Editing a nanobody against a Rhodanobacter XVIPCD domain-containing protein

Target sequence: MTKLKELGYHDADGNSLEADGSFGPHTRAAVEAFQRDHQLIVDGEVGPRTLHALEQAVQQKSHDETVRLDDLRHPDHALYQQALTGVQHIDATIGRRPDTRSENLAAALAVAAREQGLQRIDQVMLSENGTRAFALEYGSFARMAHVQTAEAVRTSASESSVMWAEANHRDMCHTTVAQPMPVPQPVPQAMGR

Starting nanobody sequence: QVQLAETGGGLVQPGGARTLSCAASESISNFNAMGWYRQAPGKPRELVAEIFNSGSTNYGDSLKGRFTISRDNAANTVNLQMNNLAPEDTALYYCNAVVARDLNLSDYWGQGTQVTVSS

Modelled complex:
Amino acid sequence: MTKLKELGYHDADGNSLEADGSFGPHTRAAVEAFQRDHQLIVDGEVGPRTLHALEQAVQQKSHDETVRLDDLRHPDHALYQQALTGVQHIDATIGRRPDTRSENLAAALAVAAREQGLQRIDQVMLSENGTRAFALEYGSFARMAHVQTAEAVRTSASESSVMWAEANHRDMCHTTVAQPMPVPQPVPQAMGR
Amino acid sequence: QVQLAETGGGLVQPGGARTLSCAASESISNFNAMGWYRQAPGKPRELVAEIFNSGSTNYGDSLKGRFTISRDNAANTVNLQMNNLAPEDTALYYCNAVVARDLNLSDYWGQGTQVTVSS
Repeated sequence: MTKLKELGYHDADGNSLEADGSFGPHTRAAVEAFQRDHQLIVDGEVGPRTLHALEQAVQQKSHDETVRLDDLRHPDHALYQQALTGVQHIDATIGRRPDTRSENLAAALAVAAREQGLQRIDQVMLSENGTRAFALEYGSFARMAHVQTAEAVRTSASESSVMWAEANHRDMCHTTVAQPMPVPQPVPQAMGR
Repeated sequence: QVQLAETGGGLVQPGGARTLSCAASESISNFNAMGWYRQAPGKPRELVAEIFNSGSTNYGDSLKGRFTISRDNAANTVNLQMNNLAPEDTALYYCNAVVARDLNLSDYWGQGTQVTVSS
């Protein structure tokens, strides 16, 4: 029921749903509205198909509302672009044409770099067997972040952008500042990353 | 050239605890990162925990809170405290160390130590 509220579905009278765990006439009406919108059997019951569609819709809404790392407005767009440049240099070295996997890897590296506090990415390198990719910030003692290459190339840039947003929210909640986090996130993903 | 030696593996009962230690042939302060990875049969190797020269740590999904990585500079070891162990934690645990110098990356692995959680 919390997922229906996050997607903006209401009871038959247009009131916001309560996430109280009770199934009643208001919850049924919201389920029926969702089922109509998603071309499901309109029976007002949360069966396996309706549950699957709810999970997909919530996940898609979260992705749609997140600023992407490849967008110039993103606070860490520069890290993404630096990672992408490094990945494309590797692509060139091994005779590979850059594609969506290159962008996926770059976005994952940007998230990892942010989590480790890197201010820039000076180089991207692969481990000897290629199973890890490293983002390096050079200095008197280099700083680094890394990802597993196979997982990173399969993680979409959209998903990485959500991971970035979750990490950012976690860091802001870690401050002792008494200001609330007012961003109305419809579905914050698990904060236990 | 760099040698890493894992200790502390073995059999443990579910809910039990165990500490793994990784000793290095040179000072652990020389590495940009050290950490622990694990591999169960038929599965890819995965991150368990790592610690960077900054003191920053990183943990595999759902392992934070049960597993804690730390440096012991006096013993020259990187240690992994594992609590509330379950059968899914059964794996070969590898120590890893990474250094980046002069635009080169060196990536070192130990031979691994087996942790087996029996029912």

The site lies mainly on the target's strands, which present the hydrophobic M125, F134, L136 and M144 alongside the polar R132 and H146. Loops contribute Y138, F141 and A142, and a helix supplies Q116. Residues are numbered sequentially along each chain, not by an antibody scheme. All structures and binding effects here are computed rather than measured.

Design 1. For the A100->I variant, we'd expect stronger binding than for the starting design. In CDR3, the small alanine only grazes the target's L136, A142 and M144, whereas isoleucine rests against them. The larger branched side chain probably fills spare room in this hydrophobic patch. The edit is kept.

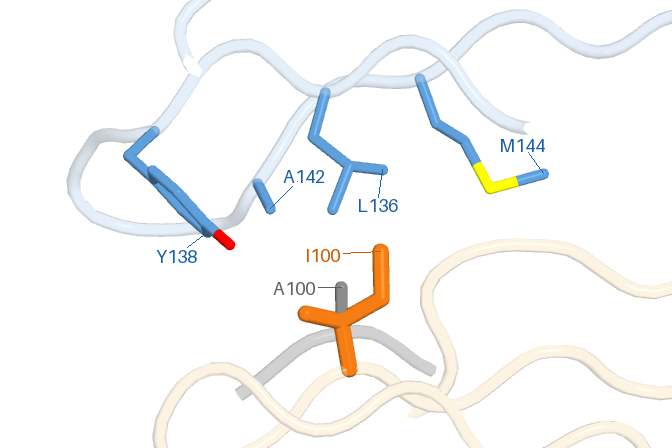
A100->I near L136, Y138, A142 and M144, with the old side chain gray, the new one orange and target residues blue. Here and below, any dashes link polar atoms that lie close in one sampled model; the description keeps to bonds found in a majority of the models.

Design 2. The binder carrying D107->S is predicted to fall far short of the best design so far. CDR3's D107 forms a salt bridge with the target's R132, which the short, neutral serine cannot replace. The variant cannot be placed reliably on the target, suggesting that this charge pair anchors the complex. D107 stays.

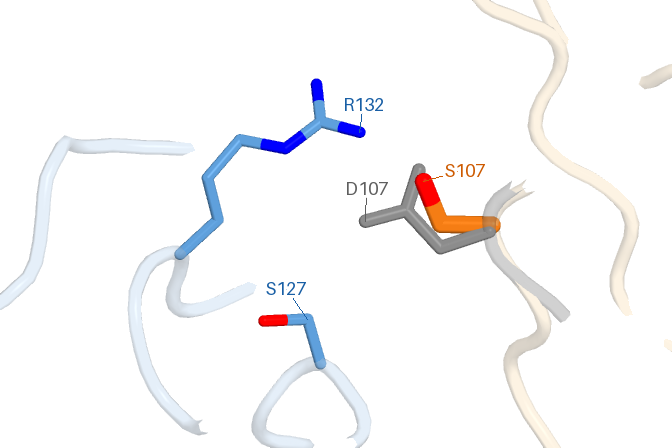
D107->S near the target's S127 and R132, with the variant laid onto the earlier pose.

Design 3. If the binder takes on S29->T + N53->V + L105->N, its engagement will likely be severely impaired. Beforehand, S29 in CDR1 brushes the target's F141, N53 in CDR2 leans on that ring, and L105 in CDR3 covers M125 and F134. Afterward, no dependable binding arrangement emerges. A polar asparagine on that greasy surface is a plausible cause, but the edits are not separated. None is kept.

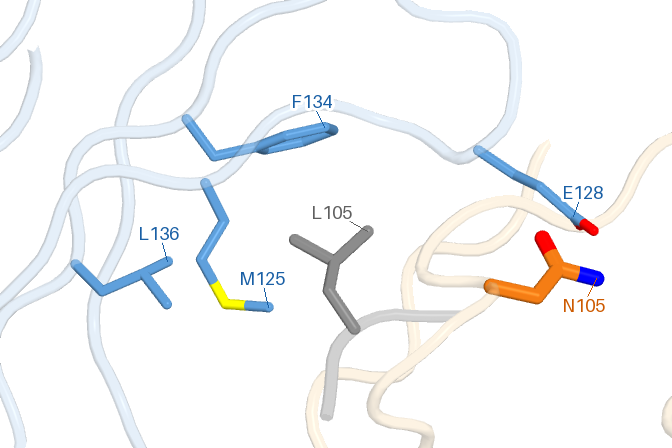
L105->N near the target's M125, E128, F134 and L136, with the variant laid onto the earlier pose.

Design 4. After S29->W + N96->E + L105->W, the predicted affinity is much lower, and the binder's position is again uncertain. CDR3's N96 had hydrogen-bonded to the target's R132. Glutamate offers a complementary charge, but is longer and could repel the binder's D107. Tryptophan may also be too bulky for leucine's place on M125 and F134. No single edit can be blamed, and all are dropped.

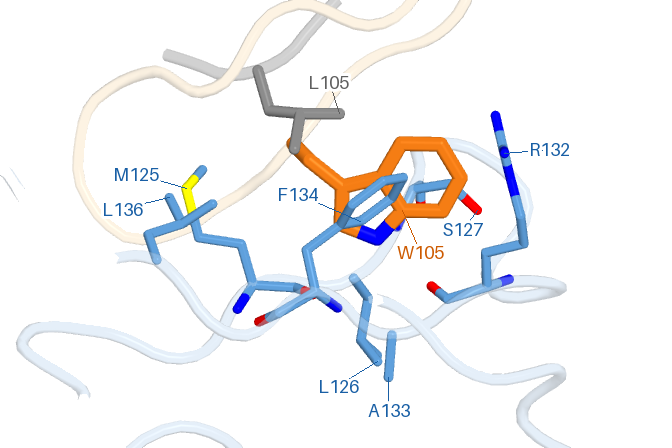
L105->W near the target's M125, S127, R132, F134 and L136, with the variant laid onto the earlier pose.

Design 5. In the model, the S56->I variant seems to bind about as strongly as the best design so far. This CDR2 serine now lies at the edge of contact with the target's Q116, and isoleucine sits more fully against it. A hydrophobic side chain may gain little from so polar a partner. S56 stays.

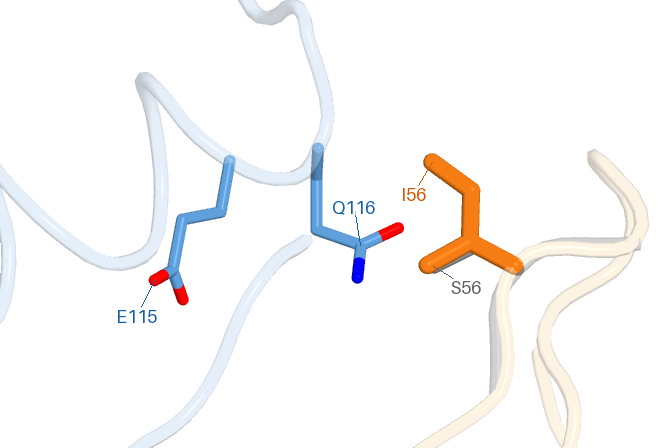
S56->I near the target's E115 and Q116, with the old binder laid onto the new pose.

Design 6. Adding F52->S should leave predicted binding about the same. The CDR2 phenylalanine lies against the target's Q116 and M144, while serine makes no lasting contact. Apparently the phenyl ring contributes little overall, despite its place in the interface. The edit is not adopted.

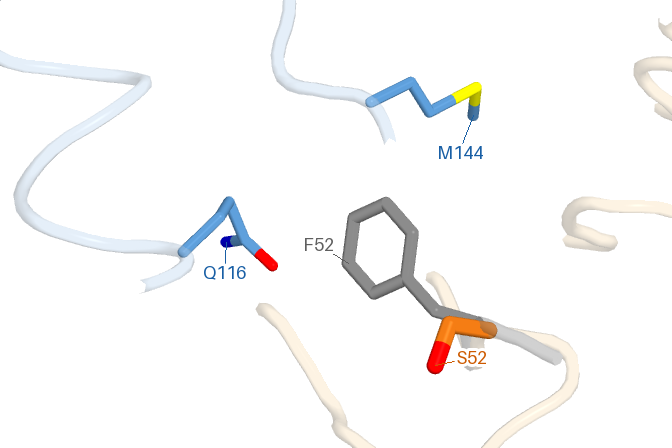
F52->S near the target's Q116 and M144.

Design 7. With F52->H, we'd expect stronger binding than for the best design so far. Histidine preserves the ring contacts with the target's Q116 and M144 and adds a hydrogen bond to Q116. The binder's N58 also gains one to Q116. Since removing the ring changed little, these polar interactions are the likelier source of the gain. H52 is carried forward.

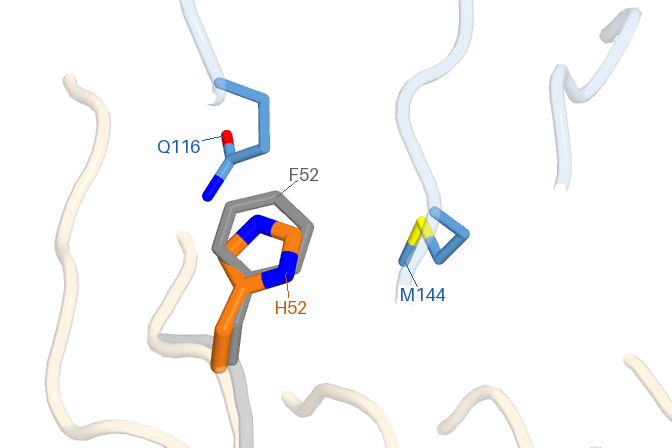
F52->H beside the target's Q116 and M144.

Design 8. The binder carrying N104->S is predicted to match the best design so far. This CDR3 asparagine has no consistent partner on the target, and serine only skims M125. Swapping small polar residues at the rim seems to matter little, so N104 remains.

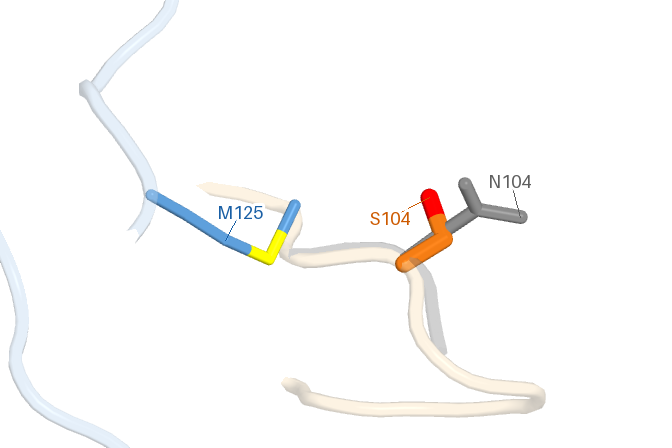
N104->S near the target's M125, with the old binder laid onto the new pose.

Design 9. If the binder takes on N58->K, its engagement will likely be preserved. The CDR2 asparagine's hydrogen bond to the target's Q116 disappears, and lysine makes only glancing contact with H146. That bond thus looks dispensable, which points toward H52's own interactions as the benefit in design 7. N58 is retained.

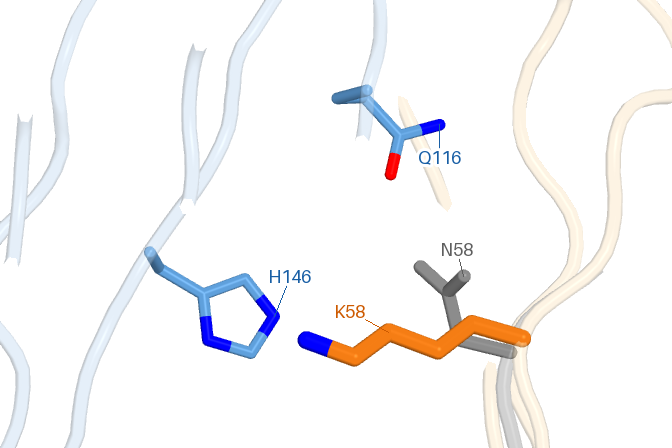
N58->K near the target's Q116 and H146.

Design 10. After S29->N, the computed affinity is essentially unchanged. Both small polar side chains merely brush the target's F141, so this CDR1 position appears peripheral. That hints, without proving it, that the losses in designs 3 and 4 arose elsewhere. S29 stays.

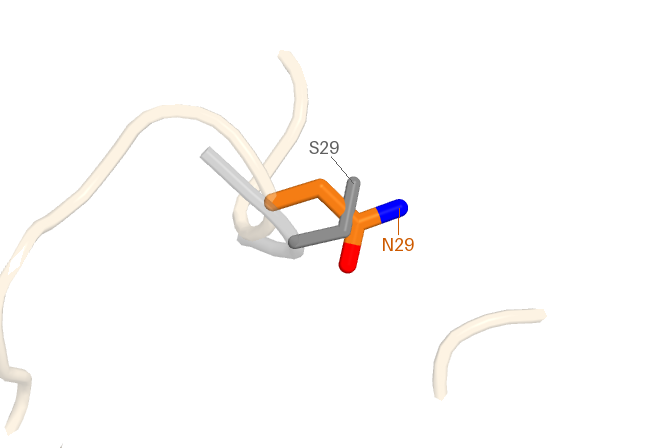
S29->N, with no target residue close enough to be drawn.

Design 11. The N30->K + N53->K + S56->W variant seems, in the model, to bind far less strongly than the best design so far. CDR1 position 30 loses its faint contact with the target's F141, while K53 still lies against that ring. W56 trades serine's hydrogen bond to Q116 for packing against Q116 and M181.

The binder also shifts. Its N32 loses both F141 and a hydrogen bond to the backbone of A142, and H52 no longer rests on Q116. New contacts, from the binder's S54 to F141 and D107 to S127, evidently do not compensate. Bulk or added charge could be responsible, and the set is discarded.

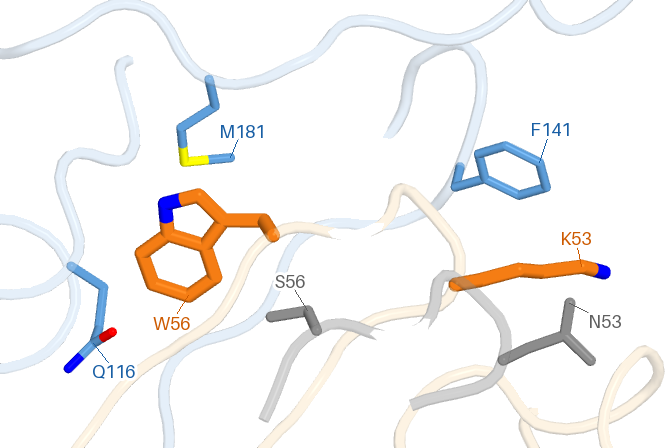
S56->W + N53->K near the target's Q116, F141 and M181.

Design 12. Adding S56->K should make little difference to predicted binding. Lysine gives up serine's hydrogen bond to the target's Q116 and lies alongside that residue instead. As with isoleucine, the exchange is tolerated, so losing this bond is unlikely to explain design 11 by itself. S56 remains.

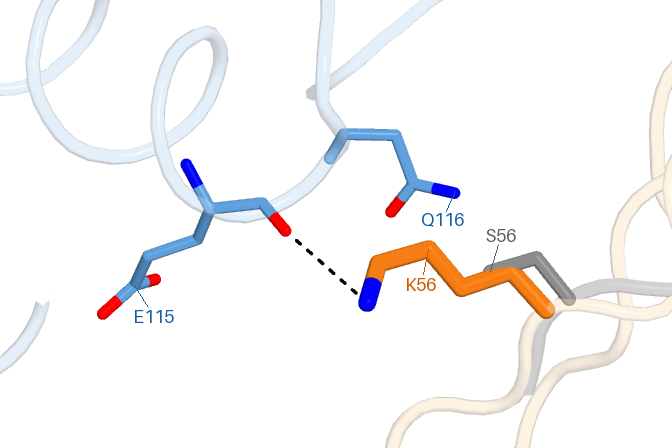
S56->K near the target's E115 and Q116.

Design 13. For the F31->R variant, we'd expect far weaker binding than for the best design so far. The CDR1 phenylalanine is only in marginal contact with the target's F141, and arginine finds no stable partner. Yet the binder moves, losing the packing of N32 against F141, E50 against H146 and H52 against Q116. Its S54 meets F141, and L105 and D107 meet S127.

F31's own contact cannot explain so large a loss. Perhaps the ring supports the shape of CDR1. F31 stays.

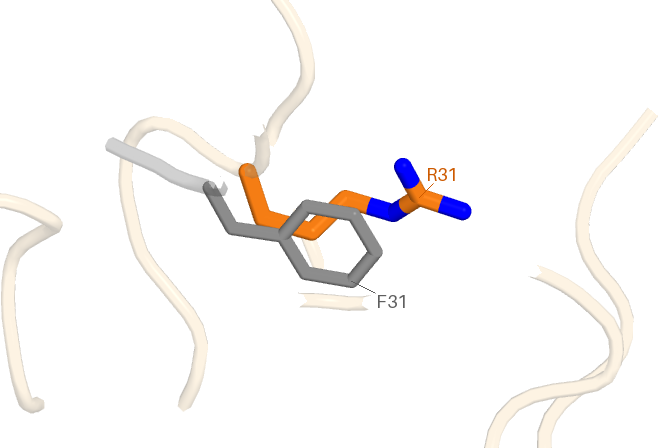
F31->R, with no target residue near enough to be shown.

Design 14. The binder carrying A33->G + N53->M + L103->R is predicted to outperform the best design so far. In CDR1, glycine grazes the target's M144 just as alanine did. M53 takes over the contact with F141, and R103 in CDR3 takes over the contact with Y138. Elsewhere, the binder's D107 settles against S127 and N32 leaves F141.

Methionine suits an aromatic face, and arginine can form a cation–π interaction with tyrosine. Either might help, but none of the edits is tested alone. All are kept.

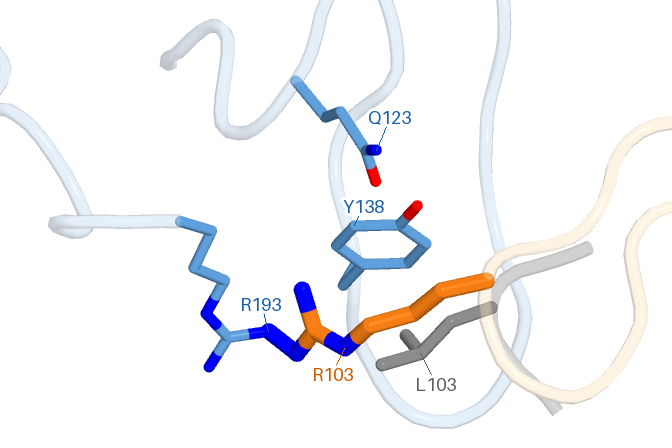
L103->R near the target's Q123, Y138 and R193.

Design 15. If the binder takes on M53->F, its engagement will likely be about the same. Both side chains rest against the target's F141, and an aromatic ring apparently offers no advantage over a flexible hydrophobic chain. M53 stays.

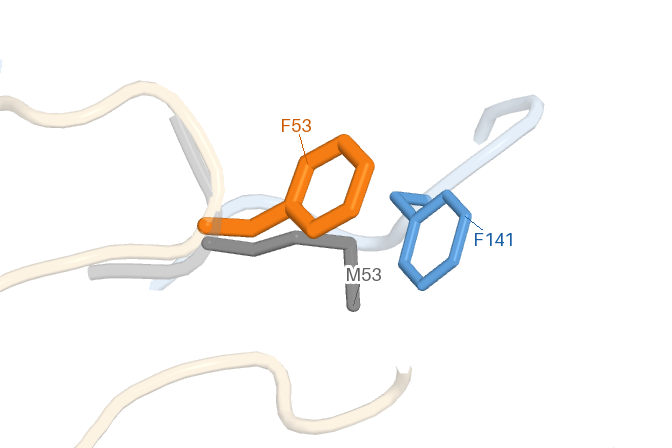
M53->F beside the target's F141.

The best design overall is design 14, carrying A33->G + F52->H + N53->M + A100->I + L103->R. It is predicted to bind far better than the starting nanobody, with a confidently modelled interface.

Final sequence: QVQLAETGGGLVQPGGARTLSCAASESISNFNGMGWYRQAPGKPRELVAEIHMSGSTNYGDSLKGRFTISRDNAANTVNLQMNNLAPEDTALYYCNAVVIRDRNLSDYWGQGTQVTVSS

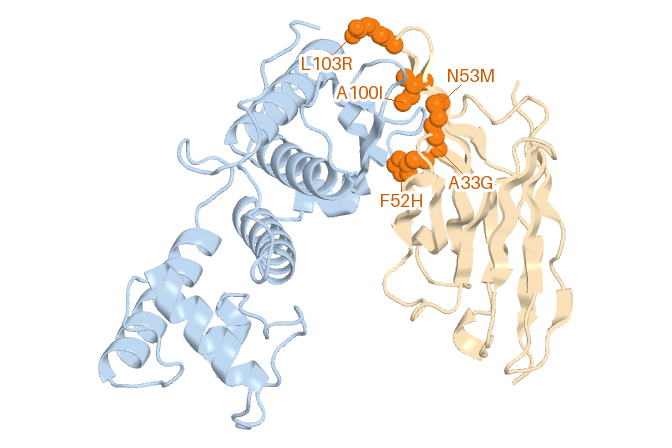
The final complex, with the target pale blue, the binder pale orange and side chains that differ from the start as orange spheres.

Against this target, the predictions favor a hydrophobic CDR3 beside a charged anchor. The binder's V98, I100 and L105 cover the target's M125, F134, L136, A142 and M144, and isoleucine serves better than alanine at 100. D107 supplies the negative charge for the target's R132, supported by hydrogen bonds from N96 and the framework's Y37.

In CDR2, they favor a ring capable of hydrogen bonding at 52, next to the target's Q116, although that bond does not persist in the final model. Methionine and phenylalanine do equally well at 53 against F141. The final design also retains N32 bonded to the backbone of A142 and E50 bonded to H146, with R103 against Y138, though none is tested alone. Binder positions 29, 56, 58 and 104 tolerate the single edits tried, without gain.

The predictions argue against removing the charge at 107 or replacing F31 with arginine. With less certainty, because the edits came in groups, they also discourage asparagine or tryptophan at 105, glutamate at 96, and lysines at 30 and 53 combined with tryptophan at 56.